# Tuning a nanobody against bacterial thioredoxin

The starting design was a 119-residue nanobody that had no well-defined position on its target, bacterial thioredoxin. All structures and binding changes here came from a model's prediction of each interface, and none was measured.

Target sequence: MNKNTTYTVLTDANFQQEVLEYPGPVLVAFGADWCGTCRIIEPILERLEAEYKGRIKFGKLDVYHNERTAEAYAMAKLPTLIFFKDGQVMDHIIGVASEKVIAAKLRSLL

Starting nanobody: QVQLVESGGGLVQAGGSLRLSCAASGYTSSLKEMGWYRQAPGKERELVAGIVIENGETYYADSVKGRFTISRDNAKNTVYLQMNSLKPEDTAVYYCAARSEGRGIKFYWGQGTQVTVSS

Computed backbone of the complex, before any changes:
Amino acid sequence: MNKNTTYTVLTDANFQQEVLEYPGPVLVAFGADWCGTCRIIEPILERLEAEYKGRIKFGKLDVYHNERTAEAYAMAKLPTLIFFKDGQVMDHIIGVASEKVIAAKLRSLL
Amino acid sequence: QVQLVESGGGLVQAGGSLRLSCAASGYTSSLKEMGWYRQAPGKERELVAGIVIENGETYYADSVKGRFTISRDNAKNTVYLQMNSLKPEDTAVYYCAARSEGRGIKFYWGQGTQVTVSS
């Protein structure tokens, strides 16, 4: 998995604390190292993380290594983006989407 | 269930070329991507190249861009890795990998084929 130090690396062990108990907006990217479609959105998410730094928390979860969380959110397709605010799911995107679509949903969390 | 069988590995001198093949069999209609990973002794398995089945988009590790080309024969559910300008650093066991989607996300690996590049 790409080790982008600006993203929170989410696991089955820390998801509750880092996402569900986090006060404010979080974008969680569900993916895997060996997921070509995930790599398509990766540069988009890097640009958006930089733009929304300090306003929206970004996290990554590898579904291959974190089966409990992947099952809890019924992960059946990658990539999947889930938009949280104050621990509640506000929106999601299943599959590849444009930067414009992702950015619009990020703005709706602010 | 999906089975992956690699072939084409071997010994080659630096600067040479090899072509790897990976044939997929079994329940292949659910596959969304196929690709190649490699693992050198004492190192973690790393991505080399992949191809998205639906649209043919390809992606590569930075270390192989411009030297390796992944391609796919749709009719045979086979992917190929053309490896040119090989370096000793490319020495590894190369694994075919595939990912499926549906009622869950599943990952499949082949047995691996050894590529050894001598200086």

Residues are numbered sequentially along each chain, not by an antibody scheme. Each variant was built on the current lead, meaning the best design up to that point.

## Across the three CDR loops

Given Y59E in CDR2 and R99I in CDR3, the nanobody's predicted binding dropped. The pair swapped an aromatic ring for an acid and a positive charge for a branched hydrocarbon. Neither design could be placed reliably on the target, so no contact explained the loss.

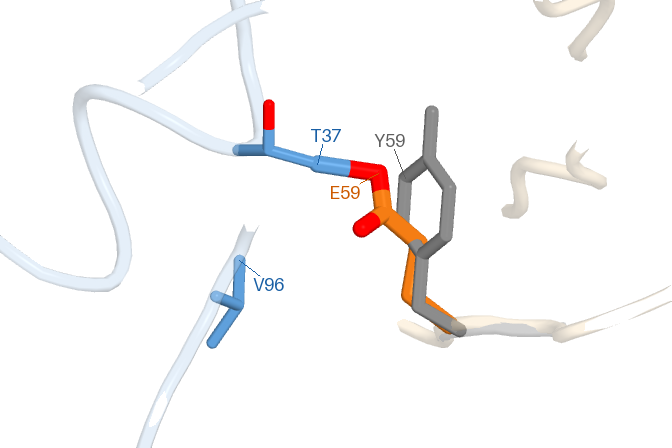
Y59E near target T37 and V96, with the old binder laid onto the new pose, the old side chain gray, the new one orange and target residues blue. Here and below, any dashes link polar atoms that lie close in one sampled model; a bond that most other predictions lack is treated as absent in the text.

With E33S in CDR1 and F107L in CDR3, the binder appeared in the model to underperform the current lead. Both side chains became smaller, one losing its charge and the other its ring. The placement stayed uncertain, and the two effects could not be separated.

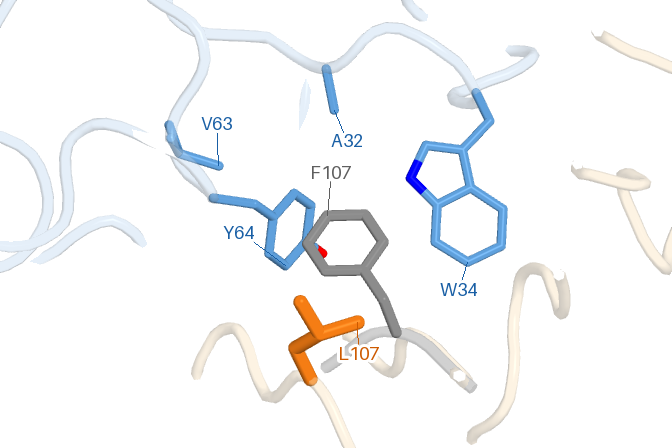
F107L with target A32, W34, V63 and Y64.

In simulations of the complex, the R99F variant was predicted to bind about as favorably as the current lead. This time the nanobody took up a definite position, with the new CDR3 ring against target C35. Phenylalanine is a reasonable partner for a nonpolar, sulfur-containing side chain, but it brought no clear gain and the starting design remained the lead.

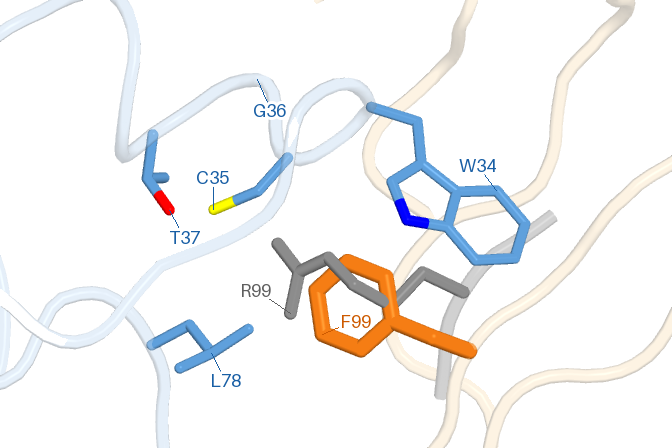
R99F with target W34, C35, G36, T37 and L78.

Computed binding fell when S29Y in CDR1 was combined with F107P. Tyrosine added bulk, while proline removed an aromatic ring and restricted the CDR3 backbone. Either could have hurt, and there was no dependable structure to decide between them.

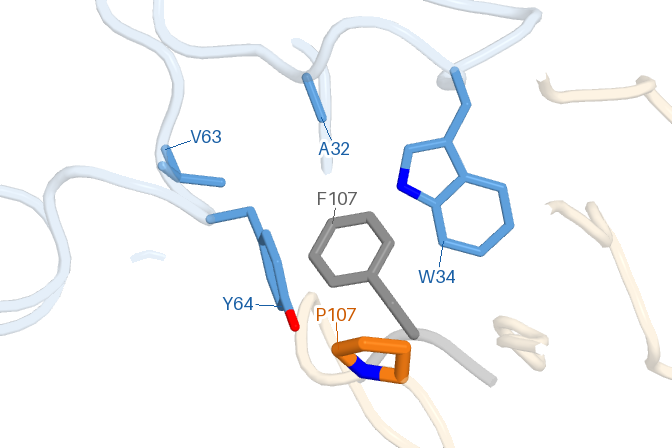
F107P with target A32, W34, V63 and Y64.

Carrying V52Y in CDR2 along with F107L, the binder was predicted to do worse than the current lead. One loop gained a ring as the other lost one, and the orientation remained unresolved. F107L had now featured in two losses, though never by itself.

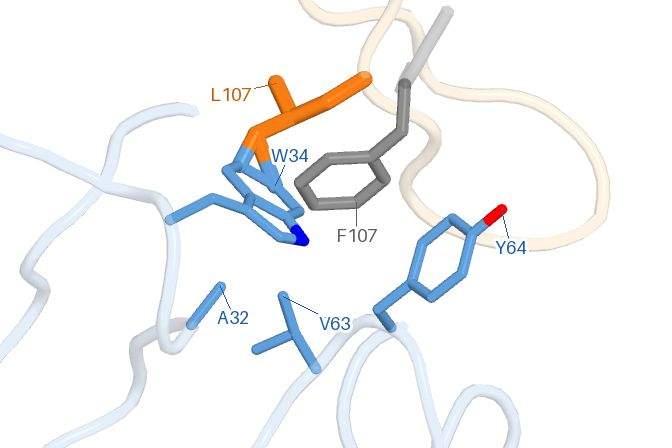
F107L beside target A32, W34, V63 and Y64.

## CDR3 and its CDR2 neighbor

The modelled complex was less favorable for the E101I and F107W variant than for the current lead. CDR3 lost an acid and gained hydrophobic bulk at both positions, but the extra nonpolar surface did not settle it onto a particular site.

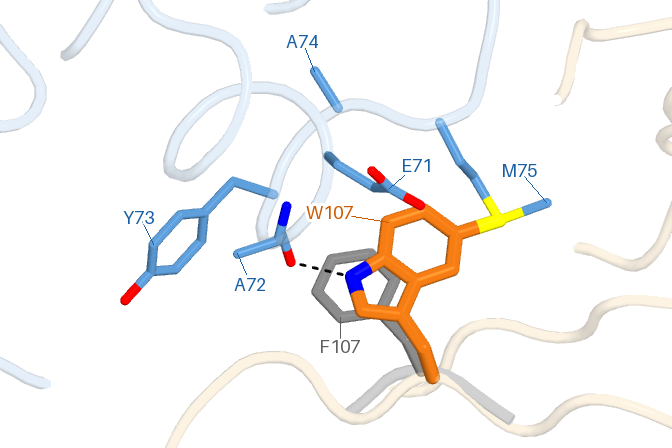
F107W with target E71, A72, Y73, A74 and M75, the old binder laid onto the new pose.

Predicted binding declined with Y108V alone. A large aromatic residue late in CDR3 became a small, branched one. Without a trustworthy placement, it was unclear whether the tyrosine had served the interface or the loop's own shape.

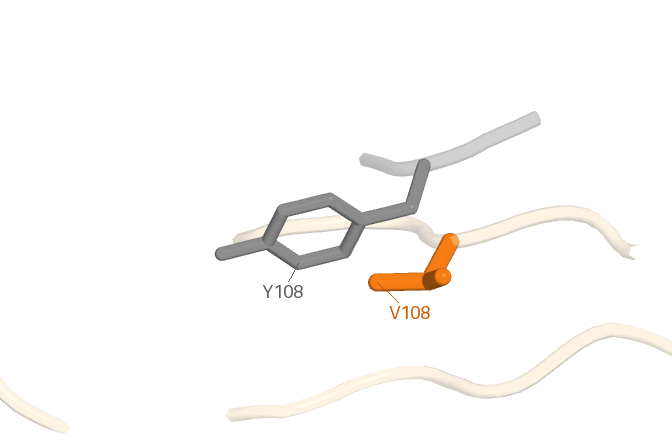
Y108V, with no target residue near enough to draw.

With F107M in place, the binder was expected to trail the current lead. The complex was again poorly defined, but this variant isolated position 107. Methionine is hydrophobic and flexible, so the result suggested that phenylalanine's flat, rigid shape mattered too.

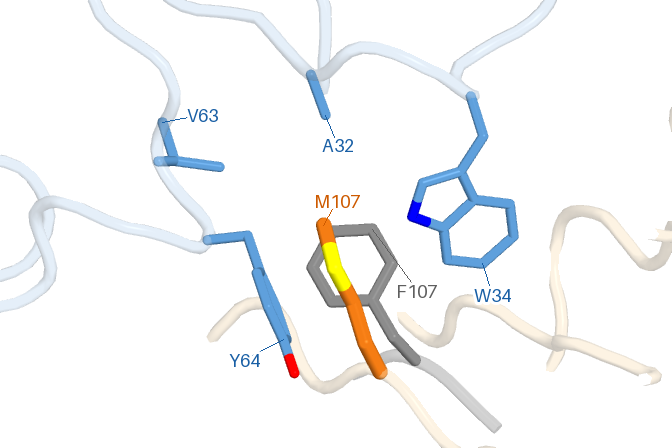
F107M with target A32, W34, V63 and Y64.

In simulation, the G102I variant was predicted to bind less favorably than the current lead. Glycine allows backbone turns that isoleucine resists, so CDR3 may have lost a useful conformation, although there were no reliable contacts to check this against.

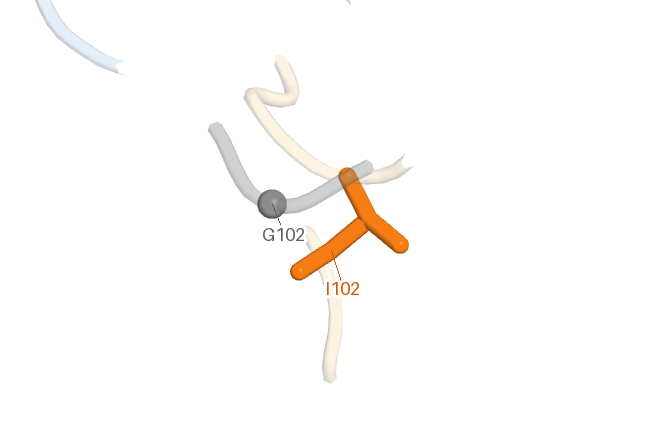
G102I, with no target residue close enough to show.

Given E57I in CDR2 and G104R in CDR3, predicted binding rose. The nanobody now sat in a defined position, where its R104 formed a salt bridge with E71 on a target helix and rested against target A74. Arginine suits such a spot, with a charged tip for the acid and a hydrocarbon stem for the alanine. Binder I57 only grazed target I40. The contacts pointed toward R104, but this variant alone could not divide the credit. Both substitutions were carried forward.

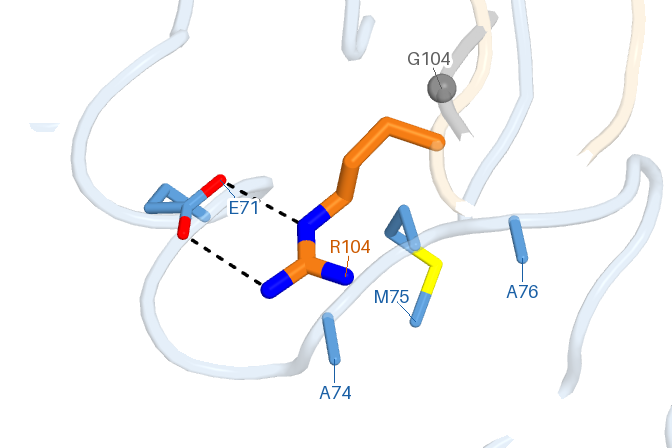
G104R with target E71, A74, M75 and A76.

## The target loops around W34 and A76

With F107L as its only substitution, the binder was predicted to fall short of the new lead. Binder F107 had lain against target W34, V63 and Y64, and leucine kept the two aromatic partners but lost V63. Elsewhere, binder W109 lost its hydrogen bond and packing with target Y64, and binder Y59 left target C35.

Y59 did gain a hydrogen bond to the target's G36 backbone, and binder I105 reached target Y64, but these evidently did not compensate. The phenyl ring probably filled this aromatic patch better and helped position its neighbors.

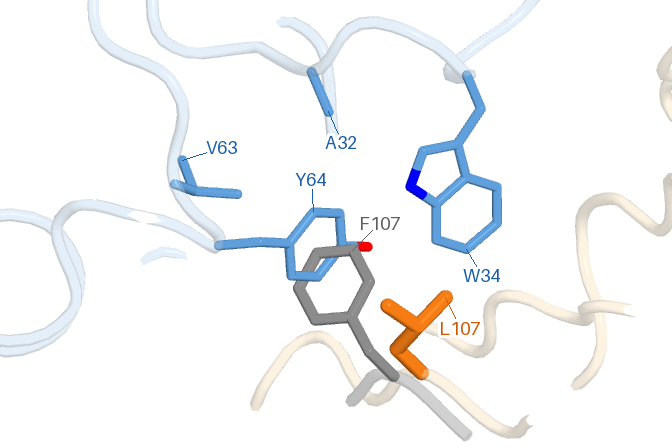
F107L among target A32, W34, V63 and Y64.

In the simulated complex, the I105V variant was predicted to bind more favorably than the current lead, and so replaced it. This CDR3 residue kept its backbone-to-backbone hydrogen bond with target M75 and its packing against A76, K77 and L78, giving up only the packing on M75. Being one carbon smaller, valine may have let the two backbones meet more comfortably, though the contacts did not explain the gain by themselves.

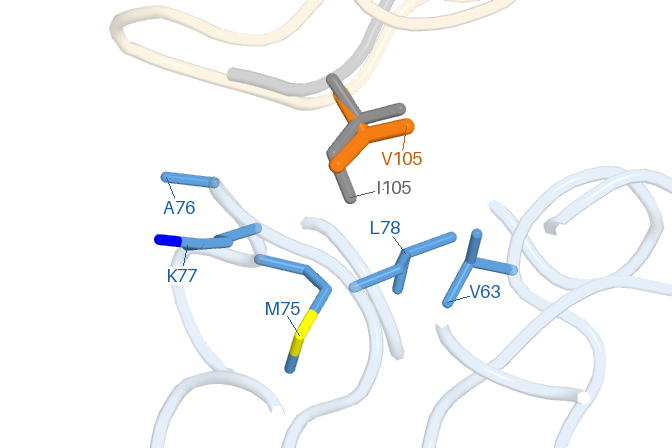
I105V with target V63, M75, A76, K77 and L78.

Computed binding improved with V52I and R99F together. Binder V52 had contacted target G36, and the longer isoleucine also reached T37 in the same helix. At binder position 99, arginine had lain against target W34 and L78, whereas phenylalanine sat on C35. Binder Y59 meanwhile lost its packing on target W34 and a hydrogen bond to the C35 backbone.

Both substitutions were kept. Since R99F had been roughly neutral in the starting design, the gain could have come from I52, from the pair, or from F99 in a better-seated interface.

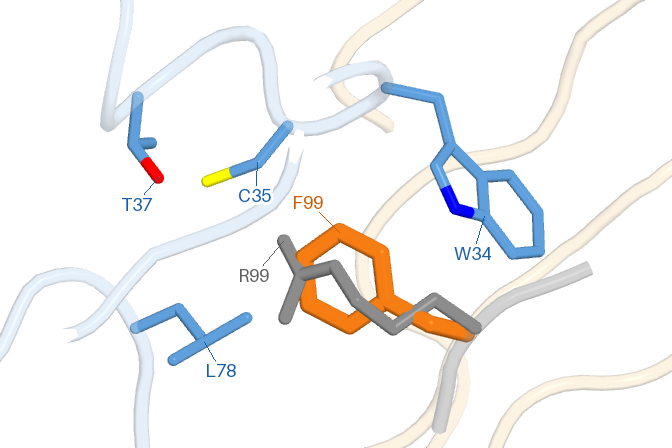
R99F with target W34, C35, T37 and L78.

With G102W and F107I in place, the binder appeared in the model to fall far behind the current lead, and it no longer had a definite position. Binder G102 had only brushed target A76, while F107 had nestled among target A32, W34, V63 and Y64. Tryptophan may have crowded the loop, and isoleucine could not offer a flat ring. Both positions had been sensitive before, so neither could take sole blame.

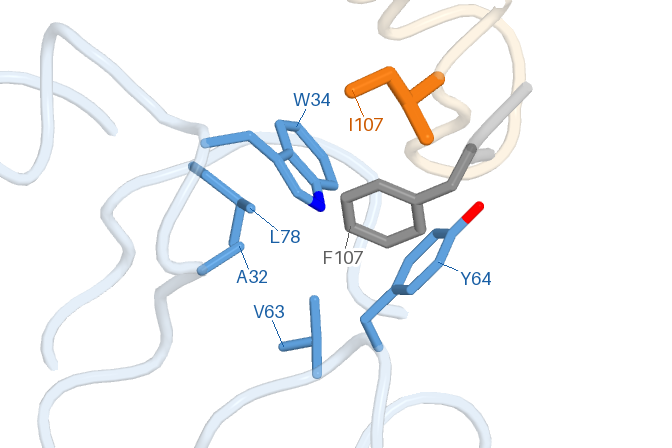
F107I with target A32, W34, V63, Y64 and L78.

Simulations predicted that the R104G variant would bind far less favorably than the current lead. Restoring glycine removed the salt bridge to target E71 and the packing on E71 and A74, leaving only glancing contact with M75 and A76. This reversion isolated the arginine and supported its role as an anchor, although a floppier loop could have added to the loss.

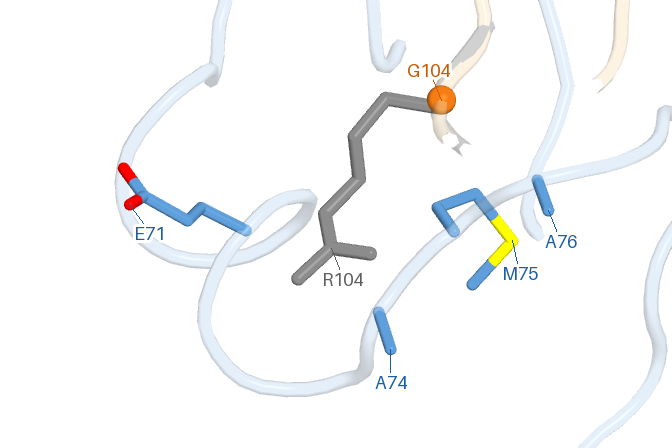
R104G with target E71, A74, M75 and A76.

## CDR1 and the base of CDR3

Given K32A in the binder's CDR1, predicted binding increased, and the variant became the current lead. Neither lysine nor alanine made lasting contact with the target, yet three interactions appeared in CDR3. Binder F99 reached target L78, binder E101 formed a salt bridge with target K77, and binder G102 made a backbone-to-backbone hydrogen bond with target A76. The effect was presumably indirect: the long, positive lysine may have obstructed CDR3 or competed for E101.

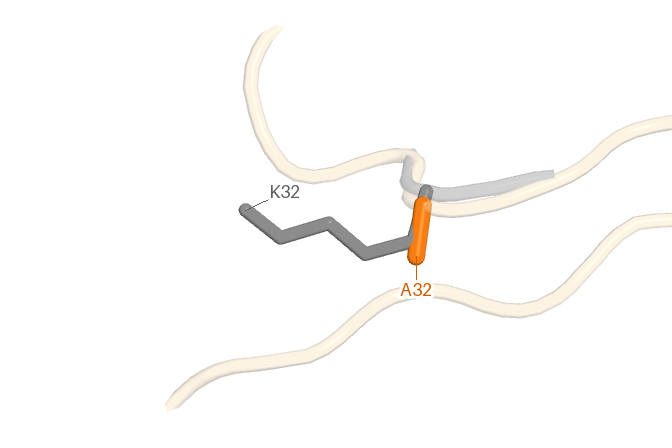
Binder K32A, with no target residue near enough to draw.

With A98Y in CDR3, the binder was predicted to underperform the current lead. Both alanine and tyrosine merely skimmed target W34, so the larger ring added no useful contact. The interface offered no clear explanation, though the bulk might have disturbed the base of the loop.

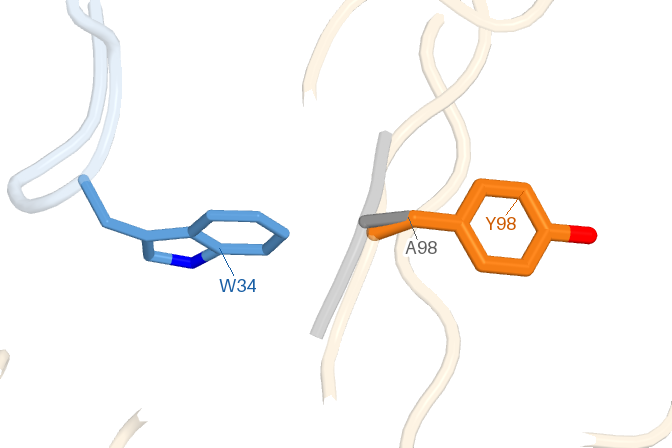
A98Y with target W34.

In the modelled complex, the F99L variant was expected to bind less favorably than the current lead. Binder F99 had spanned target W34, C35 and L78, while leucine reached only W34. The backbone hydrogen bond between binder G102 and target A76 also disappeared, as did the packing of binder W109 on target Y64. As at position 107, leucine seemed too small to replace a ring that bridged separate parts of the target.

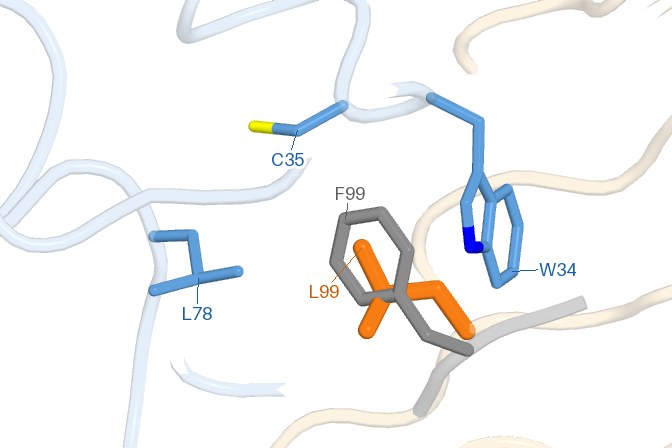
F99L with target W34, C35 and L78.

## The whole interface

The best design was the lead established by K32A, which also carried V52I, E57I, R99F, G104R and I105V. Its predicted binding was far better than the starting design's, and its interface was modelled with confidence.

Final nanobody: QVQLVESGGGLVQAGGSLRLSCAASGYTSSLAEMGWYRQAPGKERELVAGIIIENGITYYADSVKGRFTISRDNAKNTVYLQMNSLKPEDTAVYYCAAFSEGRRVKFYWGQGTQVTVSS

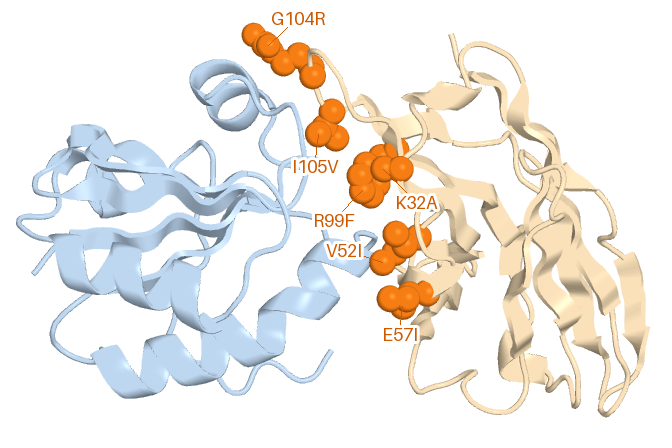
The final complex, with the target pale blue, the binder pale orange and side chains that differ from the start as orange spheres.

The predictions favored a binder that surrounded target W34 with aromatic rings. Binder F99 linked it to target C35 and L78, and binder F107 linked it to target A32, V63 and Y64. The binder's A97 and framework residues Y37 and W109 also pressed against W34, with Y37 hydrogen bonding to its backbone and W109 to target Y64, although these three were never varied.

Along target E71 to L78, the model preferred complementary charges and close backbone pairing. That meant arginine at binder 104 for target E71, with the binder's E101 facing target K77. Between them, a compact V105 and G102 hydrogen bonded to the target backbone at M75 and A76, respectively. Around target G36, binder I52 supplied nonpolar packing, while binder E33 and Y59 offered hydrogen bonds to the backbone. Positions 33, 52, 59 and 101 were changed only in pairs, so their individual importance remained less certain.

For predicted binding, the things to avoid were replacing either phenylalanine with an aliphatic side chain, removing R104, and adding bulk at 98 or 102. Shrinking Y108 was also unfavorable in the starting design. Away from direct contact, the predictions favored a small alanine over lysine at binder position 32, apparently because it let CDR3 engage the target more fully.